# Design review: a minibinder against a peptidase S9 domain

The most distinctive residue of this site is a phenylalanine next to the end of the target chain, lying between an aliphatic patch and an arginine-bearing helix. The target is a peptidase S9 prolyl oligopeptidase catalytic domain-containing protein, and the binder has 76 residues. All structures here are computed, and every verdict on binding comes from a prediction of the interface, not from a measurement.

Target sequence: MASTLRHVTFKNSHIDIAGDLRLPSDFSEVDKSHAALVLVTPGSSVKEQAGGIYAQRMVDKGFVTLVFDPSYQGQSGGEPRDLEDPWARTEDVRCAVDYLMTLKFVDEDRIGVLGICAGGGYAVNAALTEHRIKAVGTVVAVNIGRANRQNEASPDTGFQMLAAVGKQRTIEARGGAQHRVNWIPDSPEAAREAGIDDRDTLEAVDFYRTSRGYNKHSTNRMYFRSIAPMLGFDAFQ

Starting binder: SDEPDDNSNIFVLDPDFLRKQKEPTIRFEMEDPKTGKIYEVKIEVNKKTGKIKVKGHPRIKYFIKNGKLVIFLKKQ

Predicted starting complex, target first:
């Protein structure tokens, strides 16, 4: 028999989290019969993209897998849309574990997490304070706060970014419009027009913004005030 | 620094889970992100002292934080 996919919902506080629960081909309702993995997606990614690919590979190895859209993103609830909040991202992981604990066929002693890119940093950070997570693996993990703090053309870049966030927050508090920025260029053509030659960025564009991996629930946008909590985040502290 | 590099593979384990295993050594494979080659990682648990040793690659690093074992390869 093939693996099966269930569309599920679980809570993070008042936010409905949209998840994809995959059951292995040897699935059994017997109590504690299955190890489980939570998948934590890259920045800007939705559960159907890289996280879904890894979730399918791991369910094919006999795990129950759960991949989900983060709070404020994709098919998950929460406002403002497209907020990247590292605290919420790590809490979403803990809430995914809470959900798995309601499934009698999941063995509470065999819960792991697999985090991808920025999701790797969030997975590690969550696990450092979450005893129910027994193991974490990562794929090309990024400590997104450290990465942004270290990726500076000058020492003033972080200050300028935070000053811009403050100005934008004031605009919105006075009734002005919200502002969103791109995670990556919208297309390979846009990347070429911008003169981007960074290999990791070009590969991400080729996957997420073309028929290789595009998904309609991914906006490729980040709510601008996300920059501040991202700069403050550290996966290992 | 002794922290994992970005774009690396990181493994985190609960040491109490390791200590519950019958075998004193846990073995698994990791990919070296620099070369793409597969290497074997060994986690040894001293049954008398509870001390943990990780080996399997000359660039392997590990530390314990909040009671969790963190394992990774440094790029240099």
């Amino acid at each position: 028999m093939a693996s099966t996919l269930r569309h599920v919902t679980f809570k993070n506080s008042h936010i409905d989290i949209a998840g994809d629960l995959r059951l292995p081909s040897d699935f059994s309702e017997v109590d504690k019969s299955h190890a489980a993995l939570v998948l934590v997606t890259p920045g800007s990614s939705v559960k159907e993209q890289a996280g879904g690919i890894y979730a399918q590979r791991m369910v094919d190895k006999g795990f129950v897998t759960l991949v989900f859209d983060p709070s404020y993103q994709g098919q998950s609830g929460g406002e403002p849309r497209d907020l990247e909040d590292p605290w919420a991202r790590t809490e979403d992981v803990r809430c995914a574990v809470d959900y798995l604990m309601t499934l009698k066929f999941v063995d509470e002693d065999r819960i792991g997490v697999l985090g991808i890119c920025a999701g790797g940093g969030y997975a590690v950070n969550a696990a450092l304070t979450e005893h129910r997570i027994k193991a974490v693996g990562t794929v090309v993990a990024v400590n997104i706060g450290r990465a942004n703090r270290q990726n500076e053309a000058s020492p003033d870049t972080g200050f300028q970014m935070l000053a811009a966030v403050g100005k934008q927050r004031t605009i919105e508090a006075r009734g002005g419009a919200q502002h969103r920025v791109n995670w990556i260029p919208d297309s390979p053509e846009a990347a070429r027009e911008a003169g981007i030659d960074d290999r990791d960025t070009l590969e991400a564009v080729d996957f997420y913004r073309t028929s290789r991996g595009y998904n309609k629930h991914s906006t490729n946008r980040m709510y601008f005030r996300s920059i501040a909590p991202m700069l403050g985040f550290d996966a290992f502290q | 620094s002794d922290e994992p590099d970005d774009n690396s593979n990181i493994f985190v384990l609960d040491p109490d889970f390791l200590r519950k295993q019958k075998e004193p050594t846990i073995r698994f494979e990791m990919e070296d992100p620099k070369t793409g080659k597969i290497y074997e990682v060994k986690i040894e648990v001293n049954k008398k002292t509870g001390k943990i040793k990780v080996k399997g690659h000359p660039r392997i690093k590990y530390f314990i934080k909040n009671g969790k074992l963190v394992i990774f390869l440094k790029k240099q």

That phenylalanine is target Phe236. The binder's N-terminal loop runs past it and target Arg146, then continues into a short strand paired with the target strand around Val136. A hairpin near the binder's C-terminus meets target Leu128. Each trial makes replacements in the parent, the best design so far, and is compared with it.

Trial 1. Binder Val12 to Trp sharply reduces predicted binding. In the parent, this strand residue packs against target Val124 and Val136 and shares a backbone hydrogen bond with Val136. The variant has no reliable pose. An indole is probably too large to fit there while the two backbones stay paired. The parent stands.

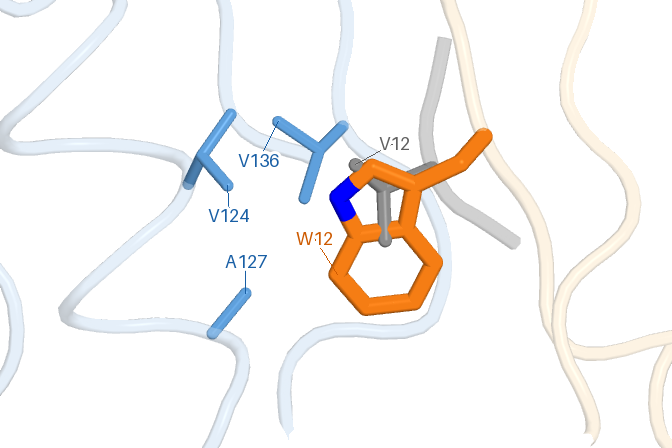
Binder Val12 to Trp beside target Val124, Ala127 and Val136, with the old side chain gray, the new one orange and target residues blue. Only one of the repeated predictions is pictured each time, with dashes for its possible hydrogen bonds; a bond that most other predictions lack is treated as absent in the text.

Trial 2. With binder Leu13 to Glu, Lys65 to Pro and Asn66 to Leu, the design scores far below the parent. Leu13 rests on target Ala135, Lys65 lies against Leu128 and Gln237 and hydrogen-bonds to the Phe236 backbone, and Asn66 bonds to the Leu128 backbone. Neither proline nor leucine can make those side-chain bonds, and glutamate brings charge to a nonpolar contact. Any of these could explain why the variant cannot be placed with confidence.

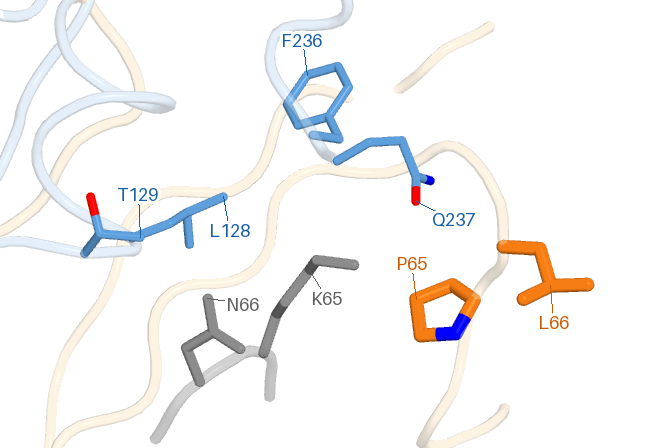
Binder Asn66 to Leu and Lys65 to Pro, laid onto the earlier pose, with target Leu128, Thr129, Phe236 and Gln237.

Trial 3. Binder Asp6 to Ala, Ile10 to Phe and Asp14 to Leu greatly reduce predicted binding. Asp6 forms a salt bridge with target Arg146, Ile10 nestles among Val124, Thr138, Ala141 and Phe236, and Asp14 lies along Lys134. No dependable pose remains. Crowding by the ring at position 10 is plausible, but so is the loss of acids near basic target residues.

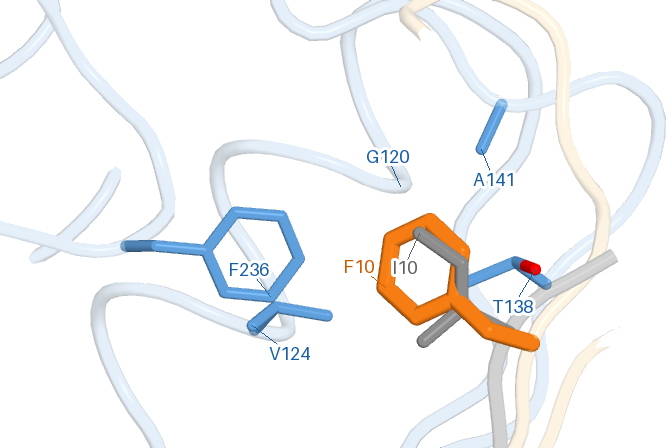
Binder Ile10 to Phe among target Val124, Thr138, Ala141 and Phe236.

Trial 4. After binder Pro4 to His, Lys65 to Gln and Lys68 to Ala, predicted binding is much reduced. Pro4 sits on target Phe236, and both lysines lay their aliphatic stems against Leu128. Lys68 also touches His131 and hydrogen-bonds to the backbone of Glu130 and Ile133, which alanine cannot do. The variant's position is uncertain, and the three effects cannot be separated.

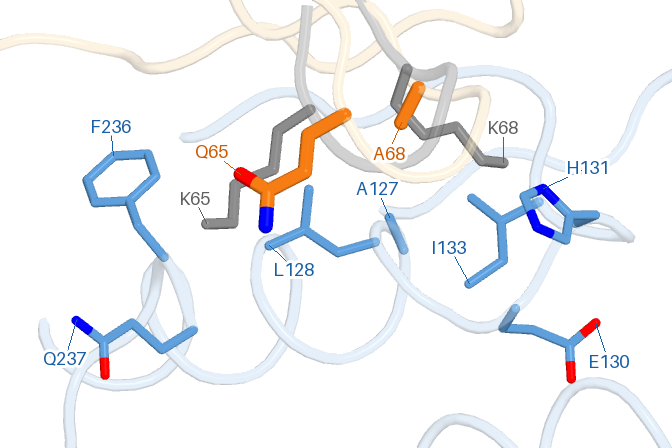
Binder Lys68 to Ala and Lys65 to Gln near target Leu128, Glu130, His131, Ile133, Phe236 and Gln237.

Trial 5. Binder Ser8 to Asn scores below the parent. This loop position keeps its backbone bond with target Ala141 and adds bonds to Thr138 and Val140, while binder Phe63 reaches Phe236. However, binder Ile10 loses its packing on Val124 and Phe236, and Asp6 loses its salt bridge with Arg146. The loop seems to shift, gaining hydrogen bonds at the expense of more useful contacts, so Ser8 stays.

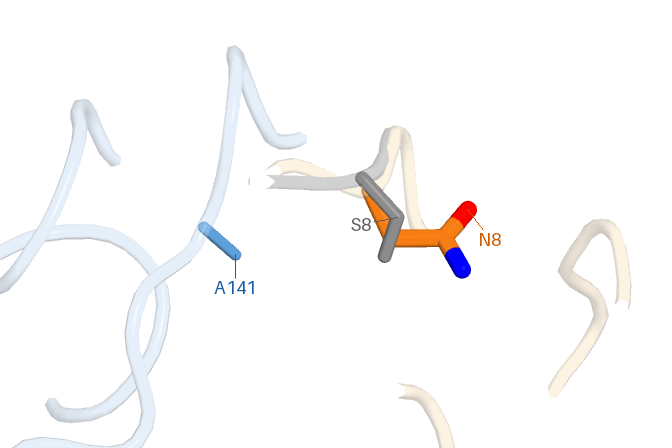
Binder Ser8 to Asn next to target Ala141.

Trial 6. Binder Asp6 to Asn, Ser8 to Leu and Ile10 to Asn put the design far below the parent. These replacements remove the charge facing target Arg146, add bulk beside Ala141 and set an amide between nonpolar Val124 and Phe236. The last looks especially costly, since a buried amide needs hydrogen-bond partners, but without a trustworthy pose that remains an inference.

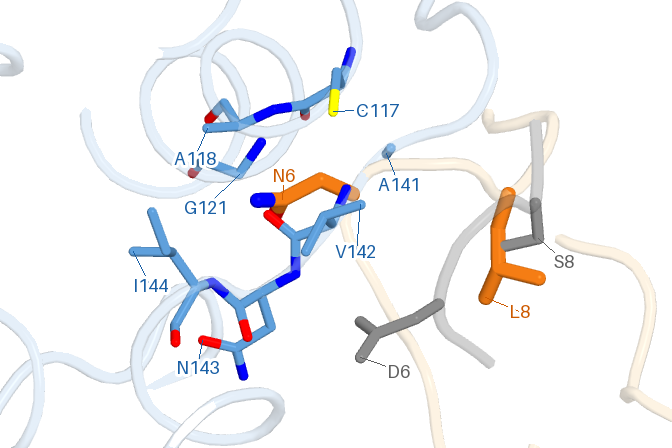
Binder Asp6 to Asn and Ser8 to Leu, laid onto the earlier pose, near target Ala141, Val142 and Asn143.

Trial 7. For binder Asp5 to Trp, Asn7 to Met and Val12 to Phe, predicted binding is heavily reduced. Asp5 only grazes the target, and Asn7 contributes a backbone bond with target Ala141. The variant finds no convincing pose. A ring at position 12 may crowd target Val124 and Val136, as suspected in trial 1, though the loop replacements could also contribute.

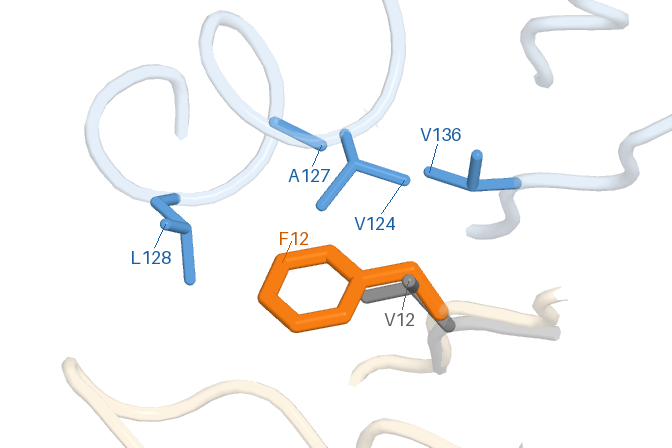
Binder Val12 to Phe against target Val124, Ala127, Leu128 and Val136.

Trial 8. Binder Ile10 to Ala, Asp14 to Phe and Lys68 to His together score well below the parent, by a large margin. Alanine would leave a gap between target Val124 and Phe236, phenylalanine removes the acid beside Lys134, and histidine lacks lysine's reach toward the Glu130 and Ile133 backbone. The pose is unresolved, so the loss belongs to the combination.

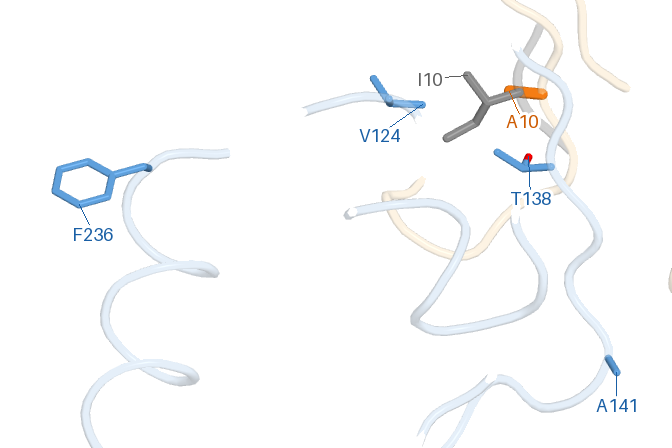
Binder Ile10 to Ala with target Val124, Thr138, Ala141 and Phe236.

Trial 9. Binder Asn7 to Ile improves predicted binding. Where asparagine offered a backbone bond with target Ala141, isoleucine packs against Ala141, Val142, Asn143 and Phe236. The loop rearranges: binder Asp6 lets go of the target, Asp5 takes over the salt bridge with Arg146, and the Glu3 backbone also bonds to that arginine. Covering a largely nonpolar surface with a branched side chain probably accounts for the gain. This design becomes the parent.

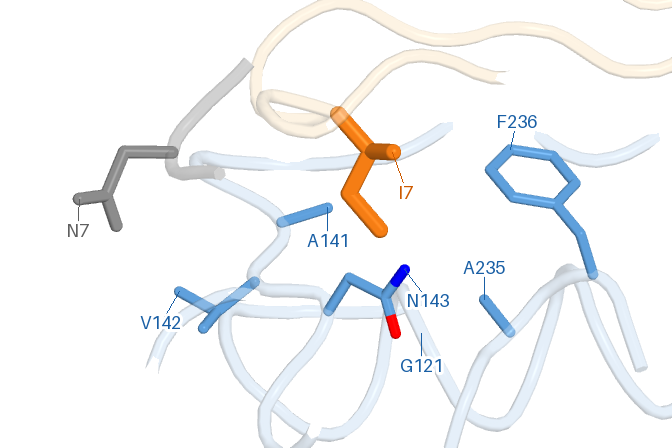
Binder Asn7 to Ile, with the old binder laid onto the new pose, among target Ala141, Val142, Asn143 and Phe236.

Trial 10. Binder Phe17 to Trp leaves predicted binding essentially unchanged. This helix position has no consistent target contact in the parent, and the larger ring merely brushes target Asp109. Binder Ser8 loses its backbone bond with Ala141 at no evident cost. Extra bulk at this edge appears to add little, and Phe17 is kept.

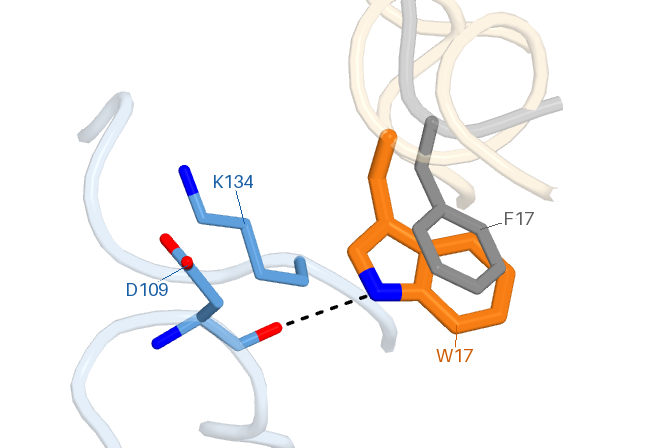
Binder Phe17 to Trp near target Asp109 and Lys134.

Trial 11. With binder Glu3 to Tyr, Asp6 to Pro and Pro33 to Val, the design scores above the parent. Glu3 formed a salt bridge with target Arg146 but sat near the like charge of Asp234. Tyrosine packs on Arg146 and Phe236 and hydrogen-bonds to Asp234, plausibly turning repulsion into attraction. Positions 6 and 33, both detached in the parent, now engage: Pro6 lies against target Arg146, Ala147 and Gln150 with a backbone bond to Asn143, and Val33 meets Val140. Binder Val70 gains contact with Phe236, while Asp5 gives up Arg146 and Gln150. No single replacement can be credited, and all three carry forward.

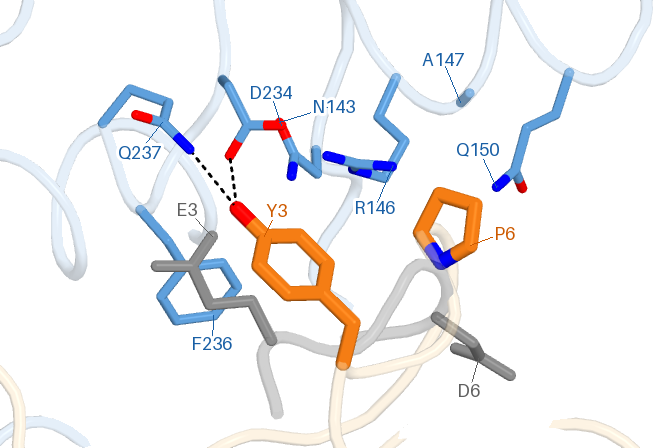
Binder Glu3 to Tyr and Asp6 to Pro with target Asn143, Arg146, Ala147, Gln150, Asp234 and Phe236.

Trial 12. Binder Asp2 to Glu, Lys34 to Tyr and Lys42 to Glu score about level with the parent. None of these positions, two in loops and one in a strand, holds a lasting target contact before or after. That probably explains why even a charge reversal is tolerated. The parent is retained.

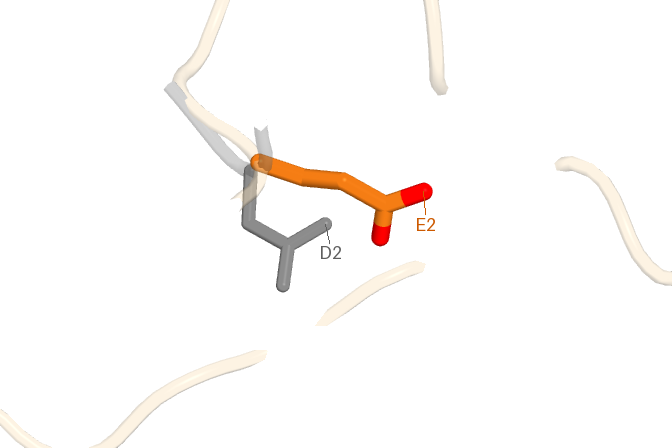
Binder Asp2 to Glu, with no target residue close enough to be drawn.

Trial 13. Binder Val12 to Ile, Lys68 to Arg and Val70 to Ala strongly reduce predicted binding. Ile12 keeps valine's contacts, and Arg68 keeps most of lysine's but drops the bond to the target Glu130 backbone. Ala70 no longer reaches Phe236. Binder Tyr3 also leaves Phe236, Lys65 leaves Leu128 and Phe17 leaves Lys134. A new salt bridge from binder Asp14 to Lys134 and a bond from Asn66 to His131 do not compensate. Thinner packing around Phe236 is a reasonable explanation, though no replacement is isolated.

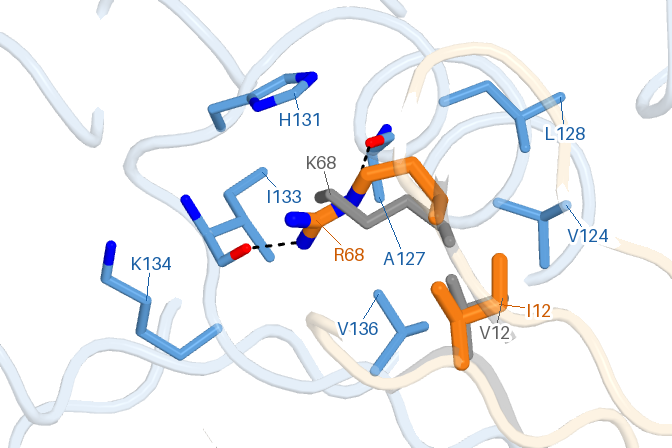
Binder Lys68 to Arg and Val12 to Ile beside target Val124, Ala127, Leu128, His131, Ile133 and Val136.

Trial 14. Following binder Tyr3 to Ile, Pro6 to Ser and Val12 to Glu, the variant scores far below the parent. Isoleucine lacks the hydroxyl for target Asp234, serine offers less surface to the Arg146 helix, and glutamate would bury a charge against Val124 and Val136. Each is a plausible reason that no clear binding mode emerges.

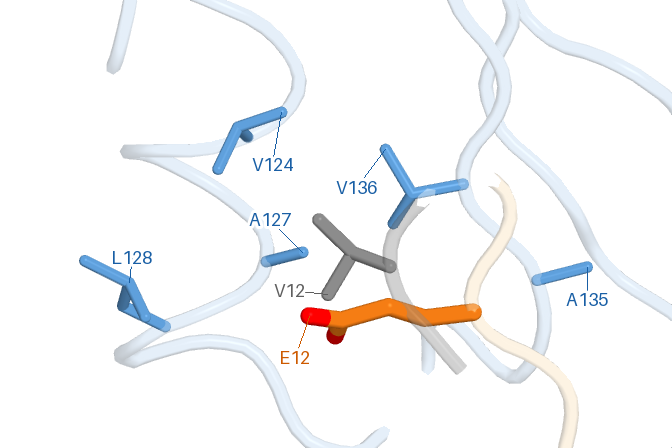
Binder Val12 to Glu facing target Val124, Ala127, Leu128, Ala135 and Val136.

Trial 15. Binder Tyr3 to Leu, Leu13 to Glu and Phe63 to Leu leave predicted binding greatly reduced. In the parent, Tyr3 and Phe63 both press on target Phe236, and Leu13 covers Ala135. The variant has no credible pose. Leucine may be a poor substitute for the aromatic rings, but Glu13, also present in trial 2, is equally suspect.

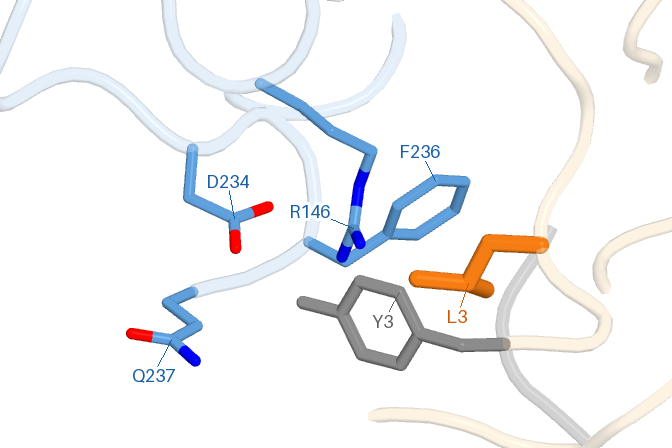
Binder Tyr3 to Leu near target Arg146, Asp234, Phe236 and Gln237.

Trial 16. Binder Asn66 to Ile scores far below the parent. Asparagine in this hairpin turn hydrogen-bonds to the backbone of target Leu128, and with isoleucine the complex can no longer be modelled confidently. Isoleucine cannot supply that bond, and its branching may also strain the turn. The leucine of trial 2 would lose the same bond.

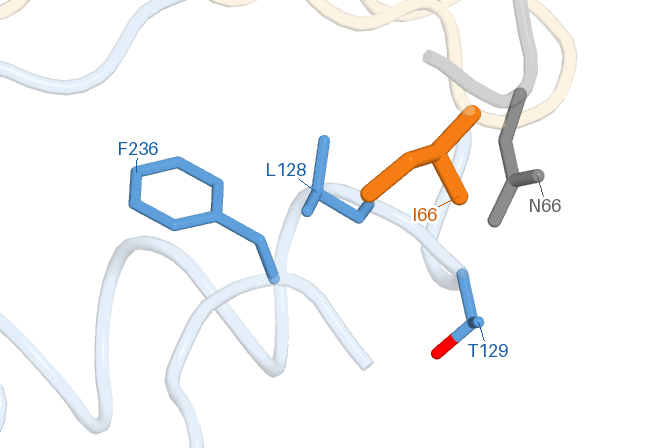
Binder Asn66 to Ile, laid onto the earlier pose, near target Leu128, Thr129 and Phe236.

The best design is that of trial 11, carrying Glu3 to Tyr, Asp6 to Pro, Asn7 to Ile and Pro33 to Val. Its modelled interface is confident, and it scores far above the start.

Final binder: SDYPDPISNIFVLDPDFLRKQKEPTIRFEMEDVKTGKIYEVKIEVNKKTGKIKVKGHPRIKYFIKNGKLVIFLKKQ

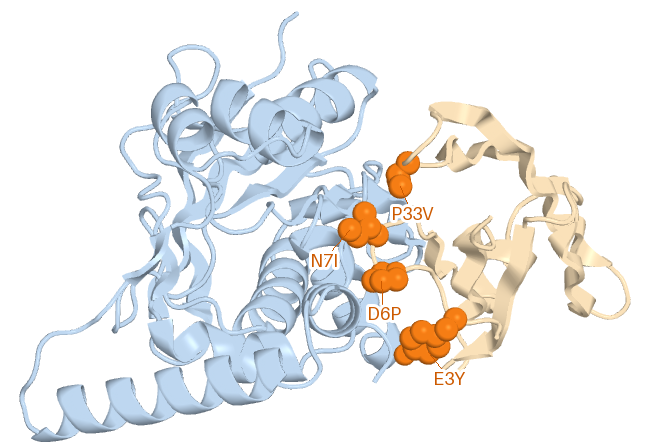
The final complex, with the target pale blue, the binder pale orange and side chains that differ from the start as orange spheres.

For this target, the predictions favor surrounding Phe236 with hydrophobic side chains, here binder Tyr3, Pro4, Ile10, Phe63 and Val70. They also favor a branched aliphatic residue at binder position 7, against target Val142. Tyr3 bonding to target Asp234, Pro6 on the Arg146 helix and Val33 on Val140 are supported as a set.

Along the target strand, the predictions favor preserving the backbone pairing, with compact Val12 against target Val124 and Val136, nonpolar Leu13 on Ala135 and a small residue at binder position 8. At the hairpin they favor Asn66 bonding to the target Leu128 backbone, flanked by the long side chains of Lys65 and Lys68.

The clearest things to avoid, each tested alone, are tryptophan at binder position 12, isoleucine at 66 and asparagine at 8. Evidence from combined replacements also cautions against altering Ile10 or Lys68, putting charge at 12 or 13, and trimming the side chains around target Phe236.